Sequence changes in a minibinder against an alpha/beta hydrolase

The target is an alpha/beta hydrolase from Bacteria candidate phyla.

Target sequence: MKNAIILHAMGNTPNDFWYPWLKSNLEQRGYDVWAPQLPDTNNPQISNWVPYIINNGKFNEDTILIGHSAGAAVILSVLEELKVKISQAIIVSGFSTYPGGDGILKPIYDWEKIRNSAEEIVIINSDDDPYGHNDTRGRIMFDMLDMPNSAQIILKKQGHMGTEEFNQEYKKFPLLLRLVK

Starting binder: MIRVYPRKDDGRRYRLALKELDDDDDDDDGKRYRIEIYDEDGDLVATARDFVFSPDDDDDIIIYVDV

Predicted starting complex, target first:
């Protein structure tokens, strides 16, 4: 059975922004969709998000893994831990570095292990992300992946692609839906 | 407008093609396209995934594809 996982941003729920819209549309395509409420949502840490996702998620060669912001950043650590190669990862407003560090980031990644853990990795950035998770930051990640079947998609003036702080409801994301295998 | 570039500029020439994907459900969200990248010999060397845009969402989209 095809399955998809949707990982929300810091301080959010699976019912925010485009997450429930995407879940519903993927279910109509026949996906079994898991959009969990991640633990300690206002304080994302590798030490709790990664074990939670690995221990409760279903991962196989047909799995689609989608994350937003902190939920996108954590995908790097999840892929690094996987014992199987999934179908696709989509990293929305993601990042692999942050000034001063971040609890959802590792200091160093095994990029070879990451690139071998998914058949395809897609990075989506907006050029004007107010948190700095823009196309320049995403390009660093894209260059480290250095793999066939990967792409960076840069949107103009789409902000964070969902954020309460900057009044972006972003209840639909048609391009993202089309990018899912 | 949709612009597609190779991630690395290796000096080689590539031909990009937009393959319109047929699906009646796409008319509400725009046209579905698959970006295909061919080398000078006409061989397919990379694809970008399907994407869609609607007439009301005409922001610039830039896609970098690893070839």
């Amino acid at each position: 059975m095809k399955n998809a996982i949707i990982l929300h941003a810091m301080g959010n729920t699976p019912n925010d922004f485009w997450y429930p819209w995407l879940k519903s549309n993927l279910e109509q395509r026949g996906y079994d969709v898991w959009a969990p409420q991640l633990p300690d949502t206002n304080n994302p840490q590798i030490s709790n998000w990664v074990p939670y996702i690995i221990n409760n998620g279903k991962f196989n060669e047909d799995t689609i893994l989608i994350g937003h912001s902190a939920g996108a950043a954590v995908i790097l650590s999840v892929l690094e831990e996987l014992k199987v190669k999934i179908s696709q990862a989509i990293i929305v407003s993601g990042f692999s570095t942050y000034p001063g560090g971040d609890g959802i980031l590792k200091p160093i990644y095994d990029w070879e292990k990451i690139r071998n853990s998914a058949e395809e990795i897609v990075i989506i950035n907006s050029d004007d992300d107010p948190y700095g998770h823009n196309d320049t930051r995403g390009r660093i990640m894209f260059d480290m992946l250095d793999m066939p079947n990967s792409a960076q998609i840069i949107l103009k003036k789409q902000g964070h692609m969902g954020t309460e702080e900057f009044n972006q409801e972003y209840k639909k994301f048609p391009l993202l839906l089309r990018l899912v295998k | 407008m949709i612009r597609v570039y190779p991630r690395k500029d290796d000096g080689r020439r590539y031909r990009l093609a937009l393959k319109e994907l047929d699906d009646d459900d796409d008319d509400d969200d725009g046209k579905r396209y698959r970006i295909e990248i061919y080398d000078e010999d006409g061989d397919l060397v990379a694809t970008a995934r399907d994407f869609v845009f609607s007439p009301d969402d005409d922001d610039d989209i830039i896609i970098y594809v690893d070839v």

Every structure and binding outcome here comes from computation rather than experiment.

The first design carries D50E/D66N, and the predicted effect on affinity is beneficial. The starting binder has no reliable placement on the target. Now its Asn66 rests against target Phe142 and hydrogen bonds to the backbone of target Met147 and Ser150, while its Glu50 makes no lasting contact. Asn66 is the more plausible contributor, though neither change is tested alone. This design becomes the parent sequence, the best so far and the basis for further changes.

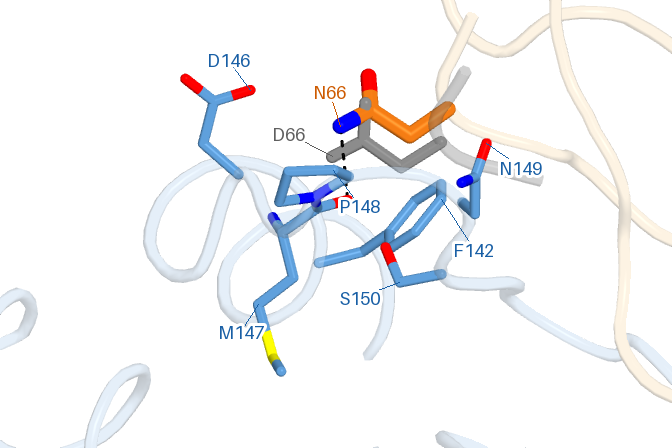
D66N near target Phe142, Met147 and Ser150, with the old side chain gray, the new one orange and target residues blue. The close-ups each come from a single predicted structure, whose polar contacts are dashed; some don't hold up in repeat predictions, and the text doesn't count them.

The likely effect of I63R is that binding gets much weaker. Binder Ile63 lies against target Ile153, and with arginine the complex cannot be modelled reliably. A long, charged side chain probably suits this hydrophobic spot poorly.

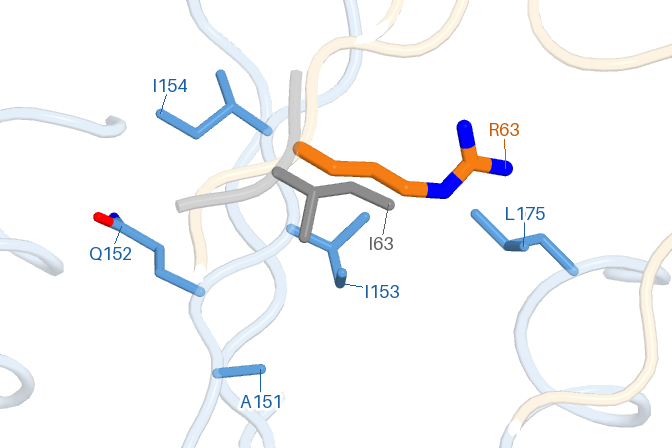
I63R beside target Ile153.

The binder bearing Y64T is predicted to underperform the parent sequence. Its original Tyr64 pairs backbones with target Gln152 and covers target Phe142 and Ile154. Threonine favors strands but probably cannot replace the ring's broad surface, and the binder's position becomes uncertain.

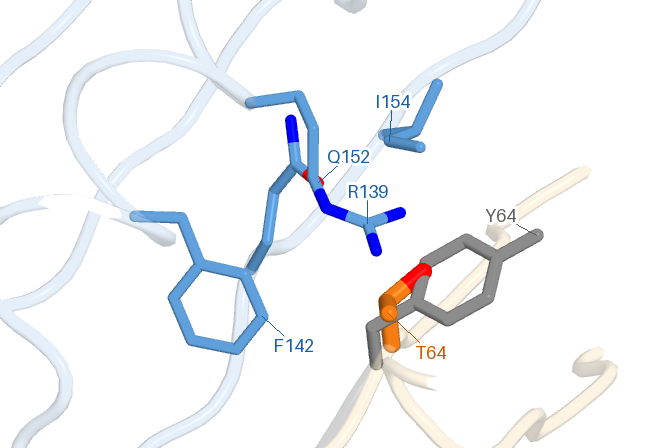
Y64T among target Phe142, Gln152 and Ile154.

If I63L/N66S goes ahead, the parent sequence is expected to remain by far the better binder. No dependable complex emerges. Leucine reshapes the side chain that meets target Ile153, and serine shortens the one that meets target Phe142. Either could be responsible.

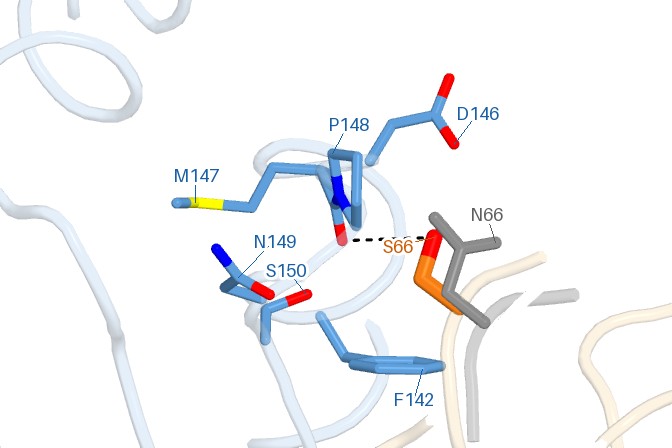
N66S near target Phe142, Met147 and Ser150.

The predicted effect of N66R on affinity is detrimental. The binder again lacks a settled position, and the contacts of its Asn66 with target Phe142, Met147 and Ser150 are no longer assured. A compact amide seems to fit here better than a long, positive side chain.

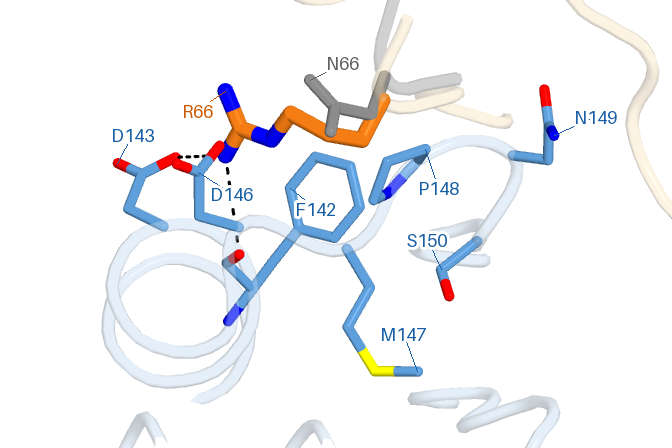
N66R near target Phe142, Asp146 and Met147.

The likely effect of D59P is that binding gets much stronger. Binder Asp59, in a loop, has no lasting contact, whereas proline nestles against target Leu155 and Gln158. Its ring offers nonpolar surface and may also stiffen the loop. Binder Asn66 gains a hydrogen bond to the backbone of target Asp146, although binder Thr47 loses its bond to target Asn149 and binder Phe51 leaves target Ile153 and Leu179. D59P joins the parent sequence.

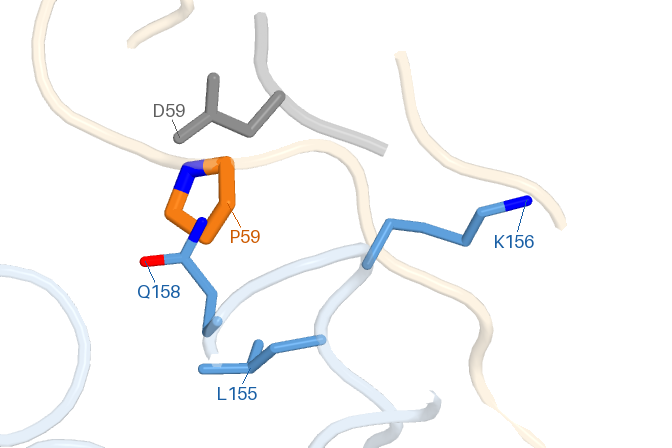
D59P beside target Leu155 and Gln158.

The binder bearing D28V/D29R/P59A is predicted to fall far short of the parent sequence. Binder positions 28 and 29 make no stable contact before or after. Ala59 still touches target Gln158 but no longer reaches target Leu155, and the salt bridge to target Arg178 passes from binder Asp58 to Asp57. This fits a role for the proline ring, although the other changes may contribute.

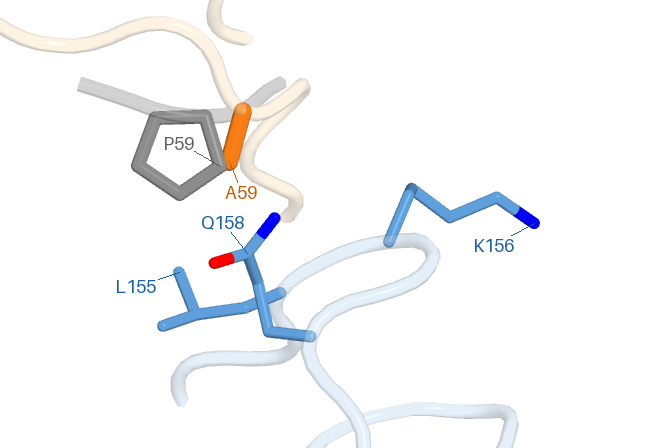
P59A beside target Leu155 and Gln158.

If R7K/R49E/D58E goes ahead, the parent sequence is expected to bind far better than the variant, which cannot be placed with confidence. In the parent, binder Arg7 forms salt bridges with target Asp143 and Asp146, binder Arg49 with target Glu120, and binder Asp58 with target Arg178. R49E sets like charges together and is the obvious suspect, but the subtler changes are not cleared.

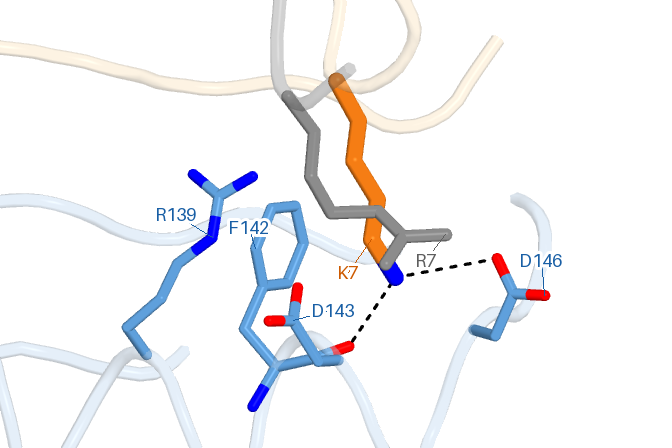
R7K near target Arg139, Phe142, Asp143 and Asp146.

For I62T, no real effect on affinity is expected. Threonine keeps the backbone hydrogen bonding to target Ile154 but gives up the side-chain packing, while binder Ile61 picks up target Ile153. Both isoleucine and threonine branch at the beta carbon and suit strands, which may explain the tolerance. The parent sequence keeps Ile62.

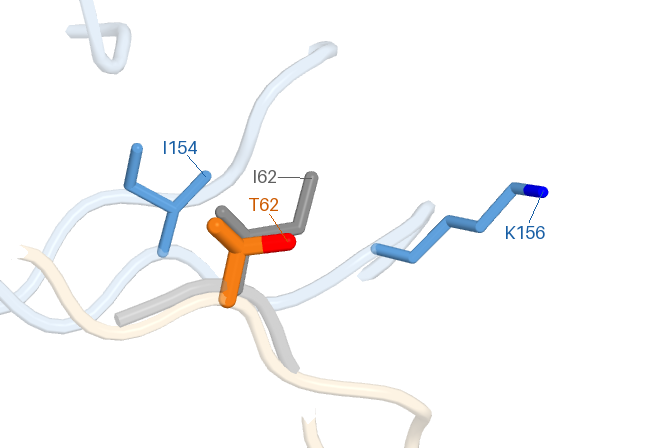
I62T beside target Ile154 and Lys156.

The likely effect of D9K is that binding gets stronger. Neither residue holds a steady target contact at this loop position, so the contacts give no direct explanation. Elsewhere, binder Tyr64, Val65 and Asn66 gain contacts with target Arg139, Asn149 and Ser150, respectively. Binder Arg7 loses its bonds to target Arg139 and Asp146, and binder Ile62 stops packing against target Ile154. Reversing the charge may favor the target's acidic patch around Asp146. D9K is carried forward.

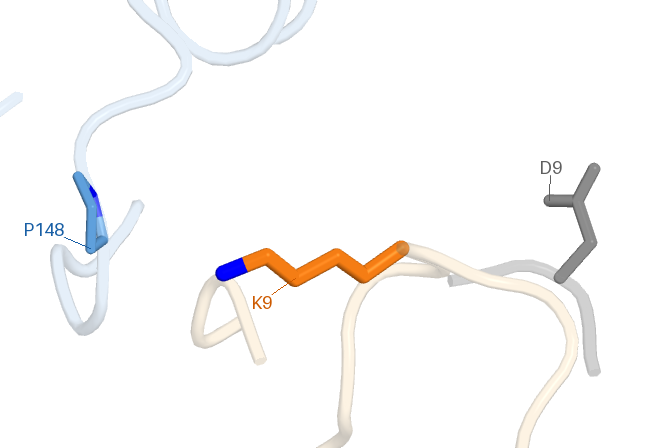
D9K near target Pro148, with the old binder superimposed on the new placement.

The binder bearing D58E/N66V is predicted to underperform the parent sequence. Its Glu58 preserves the salt bridge with target Arg178. Its Val66 touches target Phe142, Asp146 and Met147, but the hydrogen bonds that Asn66 makes to target Met147, Asn149 and Ser150 disappear. Losing these is the likelier cause, though the changes are not separated.

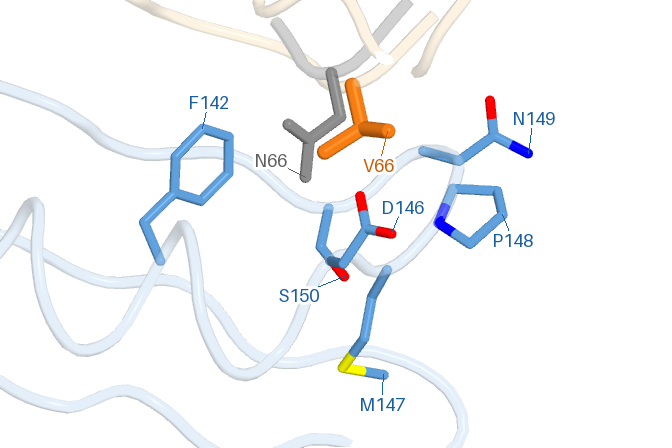
N66V near target Phe142, Asp146 and Met147.

If K8E/S54D/I61V goes ahead, the parent sequence is expected to be outperformed. Binder position 8 remains without a stable contact, Asp54 only grazes target Arg178 as serine does, and Val61 keeps the packing against target Leu155. The new feature is a salt bridge from binder Lys9 to target Asp146. No single change can be credited, and all three enter the parent sequence.

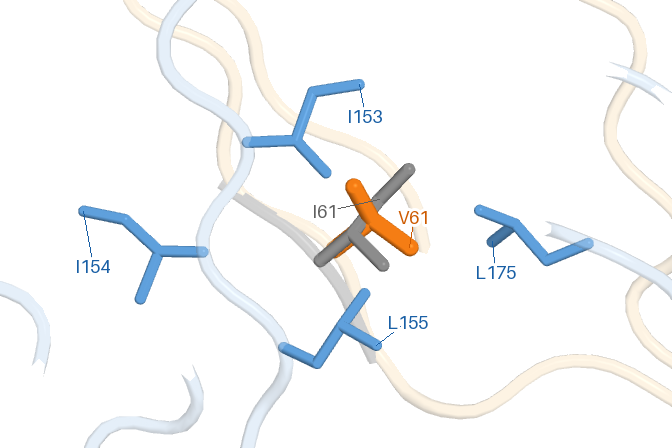
I61V near target Ile153, Leu155 and Leu175.

The predicted effect of V4P/D29N/I62T on affinity is strongly detrimental. Binder positions 4 and 29 have no lasting target contact, and Thr62 retains its backbone pairing with target Ile154. Binder Arg7 loses its packing against target Arg139. Since I62T alone is tolerated in an earlier parent, suspicion falls on Pro4, which lacks an amide hydrogen and may distort the strand carrying Arg7.

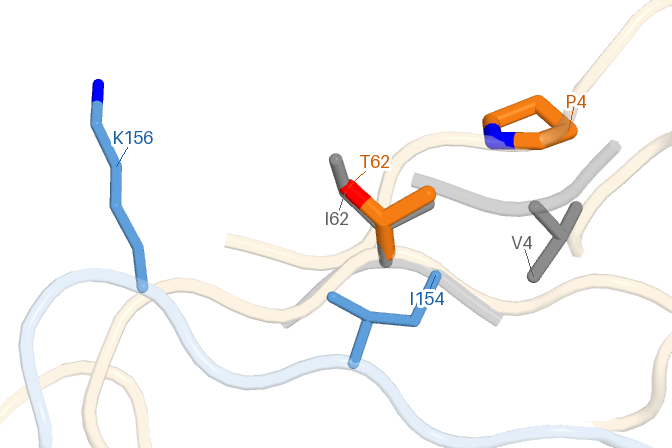
I62T and V4P, with target Ile154 and Lys156.

The likely effect of F51I/D54P/D58P is that binding gets much weaker. In the parent sequence, Phe51 covers target Leu175 and Leu179, Asp54 brushes target Arg178, and Asp58 touches that same Leu175 and forms a salt bridge with the arginine. None of the replacements holds a contact, and binder Val52 and Pro59 lose their grip too. Removing a ring and negative charges while constraining the loop appears to release this whole region.

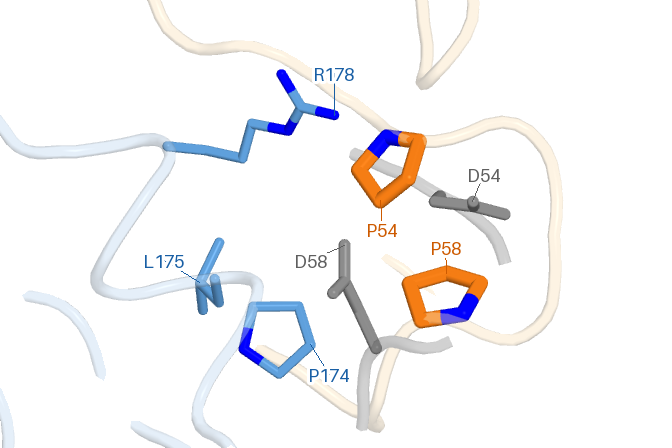
D58P and D54P near target Pro174, Leu175 and Arg178.

The binder bearing F53E is predicted to perform far below the parent sequence. Its original Phe53 only skims target Arg178, and glutamate makes no stable contact despite its complementary charge. So small a loss does not explain the result. The ring may instead support the binder's own fold.

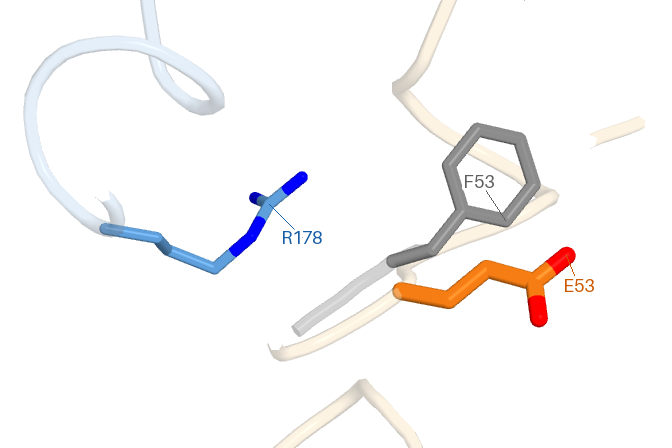
F53E near target Arg178.

If R7K/I62P/Y64N goes ahead, the parent sequence is expected to stay much the better binder. The variant has no reliable placement. Lysine alters the side chain that meets target Phe142 and Asp143, proline cannot donate a backbone hydrogen bond to target Ile154, and asparagine removes the ring lying on target Arg139 and Ile154. Any of these could contribute.

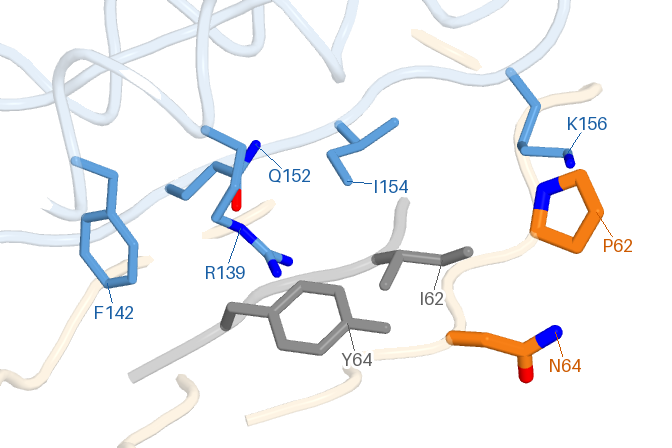
Y64N and I62P near target Arg139, Gln152 and Ile154, with the variant superimposed on the earlier design's placement.

The best design overall carries K8E/D9K/D50E/S54D/D59P/I61V/D66N. It has a confidently modelled interface and is predicted to bind far better than the starting binder.

Final binder: MIRVYPREKDGRRYRLALKELDDDDDDDDGKRYRIEIYDEDGDLVATAREFVFDPDDDPDVIIYVNV

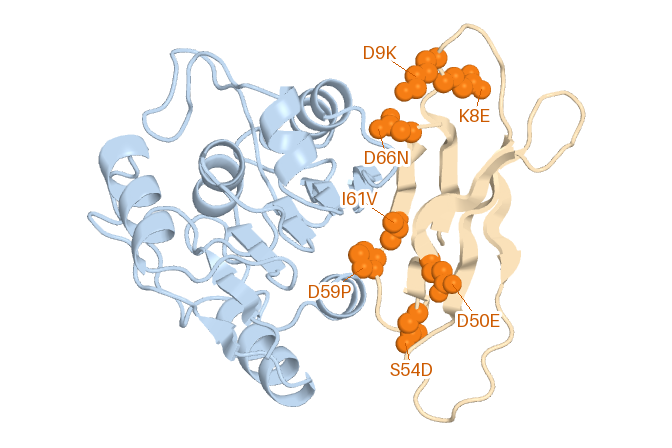
The final complex, with the target pale blue, the binder pale orange and side chains that differ from the start as orange spheres.

The predictions favor a binder that lays a strand alongside the target's own, with binder positions 60, 62 and 64 pairing backbones with target Lys156, Ile154 and Gln152. In this stretch they favor proline at 59 and a branched nonpolar residue at 61 against target Leu155, an aromatic ring at 64, and asparagine at 66 to combine packing on target Phe142 with hydrogen bonding to target Met147. Position 62 accepts isoleucine or threonine. Isoleucine is the safest choice at 63, although it has no steady target contact in the final model.

Around the strand, the favored binder has Phe51 over target Leu175 and Leu179, Val52 against target Arg178, and Phe53 retained. Its charges complement the target's: binder Arg7, Lys9, Arg49 and Asp58 meet target Asp143, Asp146, Glu120 and Arg178, respectively. The predictions disfavor a charge at binder position 53, arginine at 63 or 66, and a small residue at 64. On the weaker evidence of combined changes, they also disfavor prolines within strands and the loss of these salt bridges.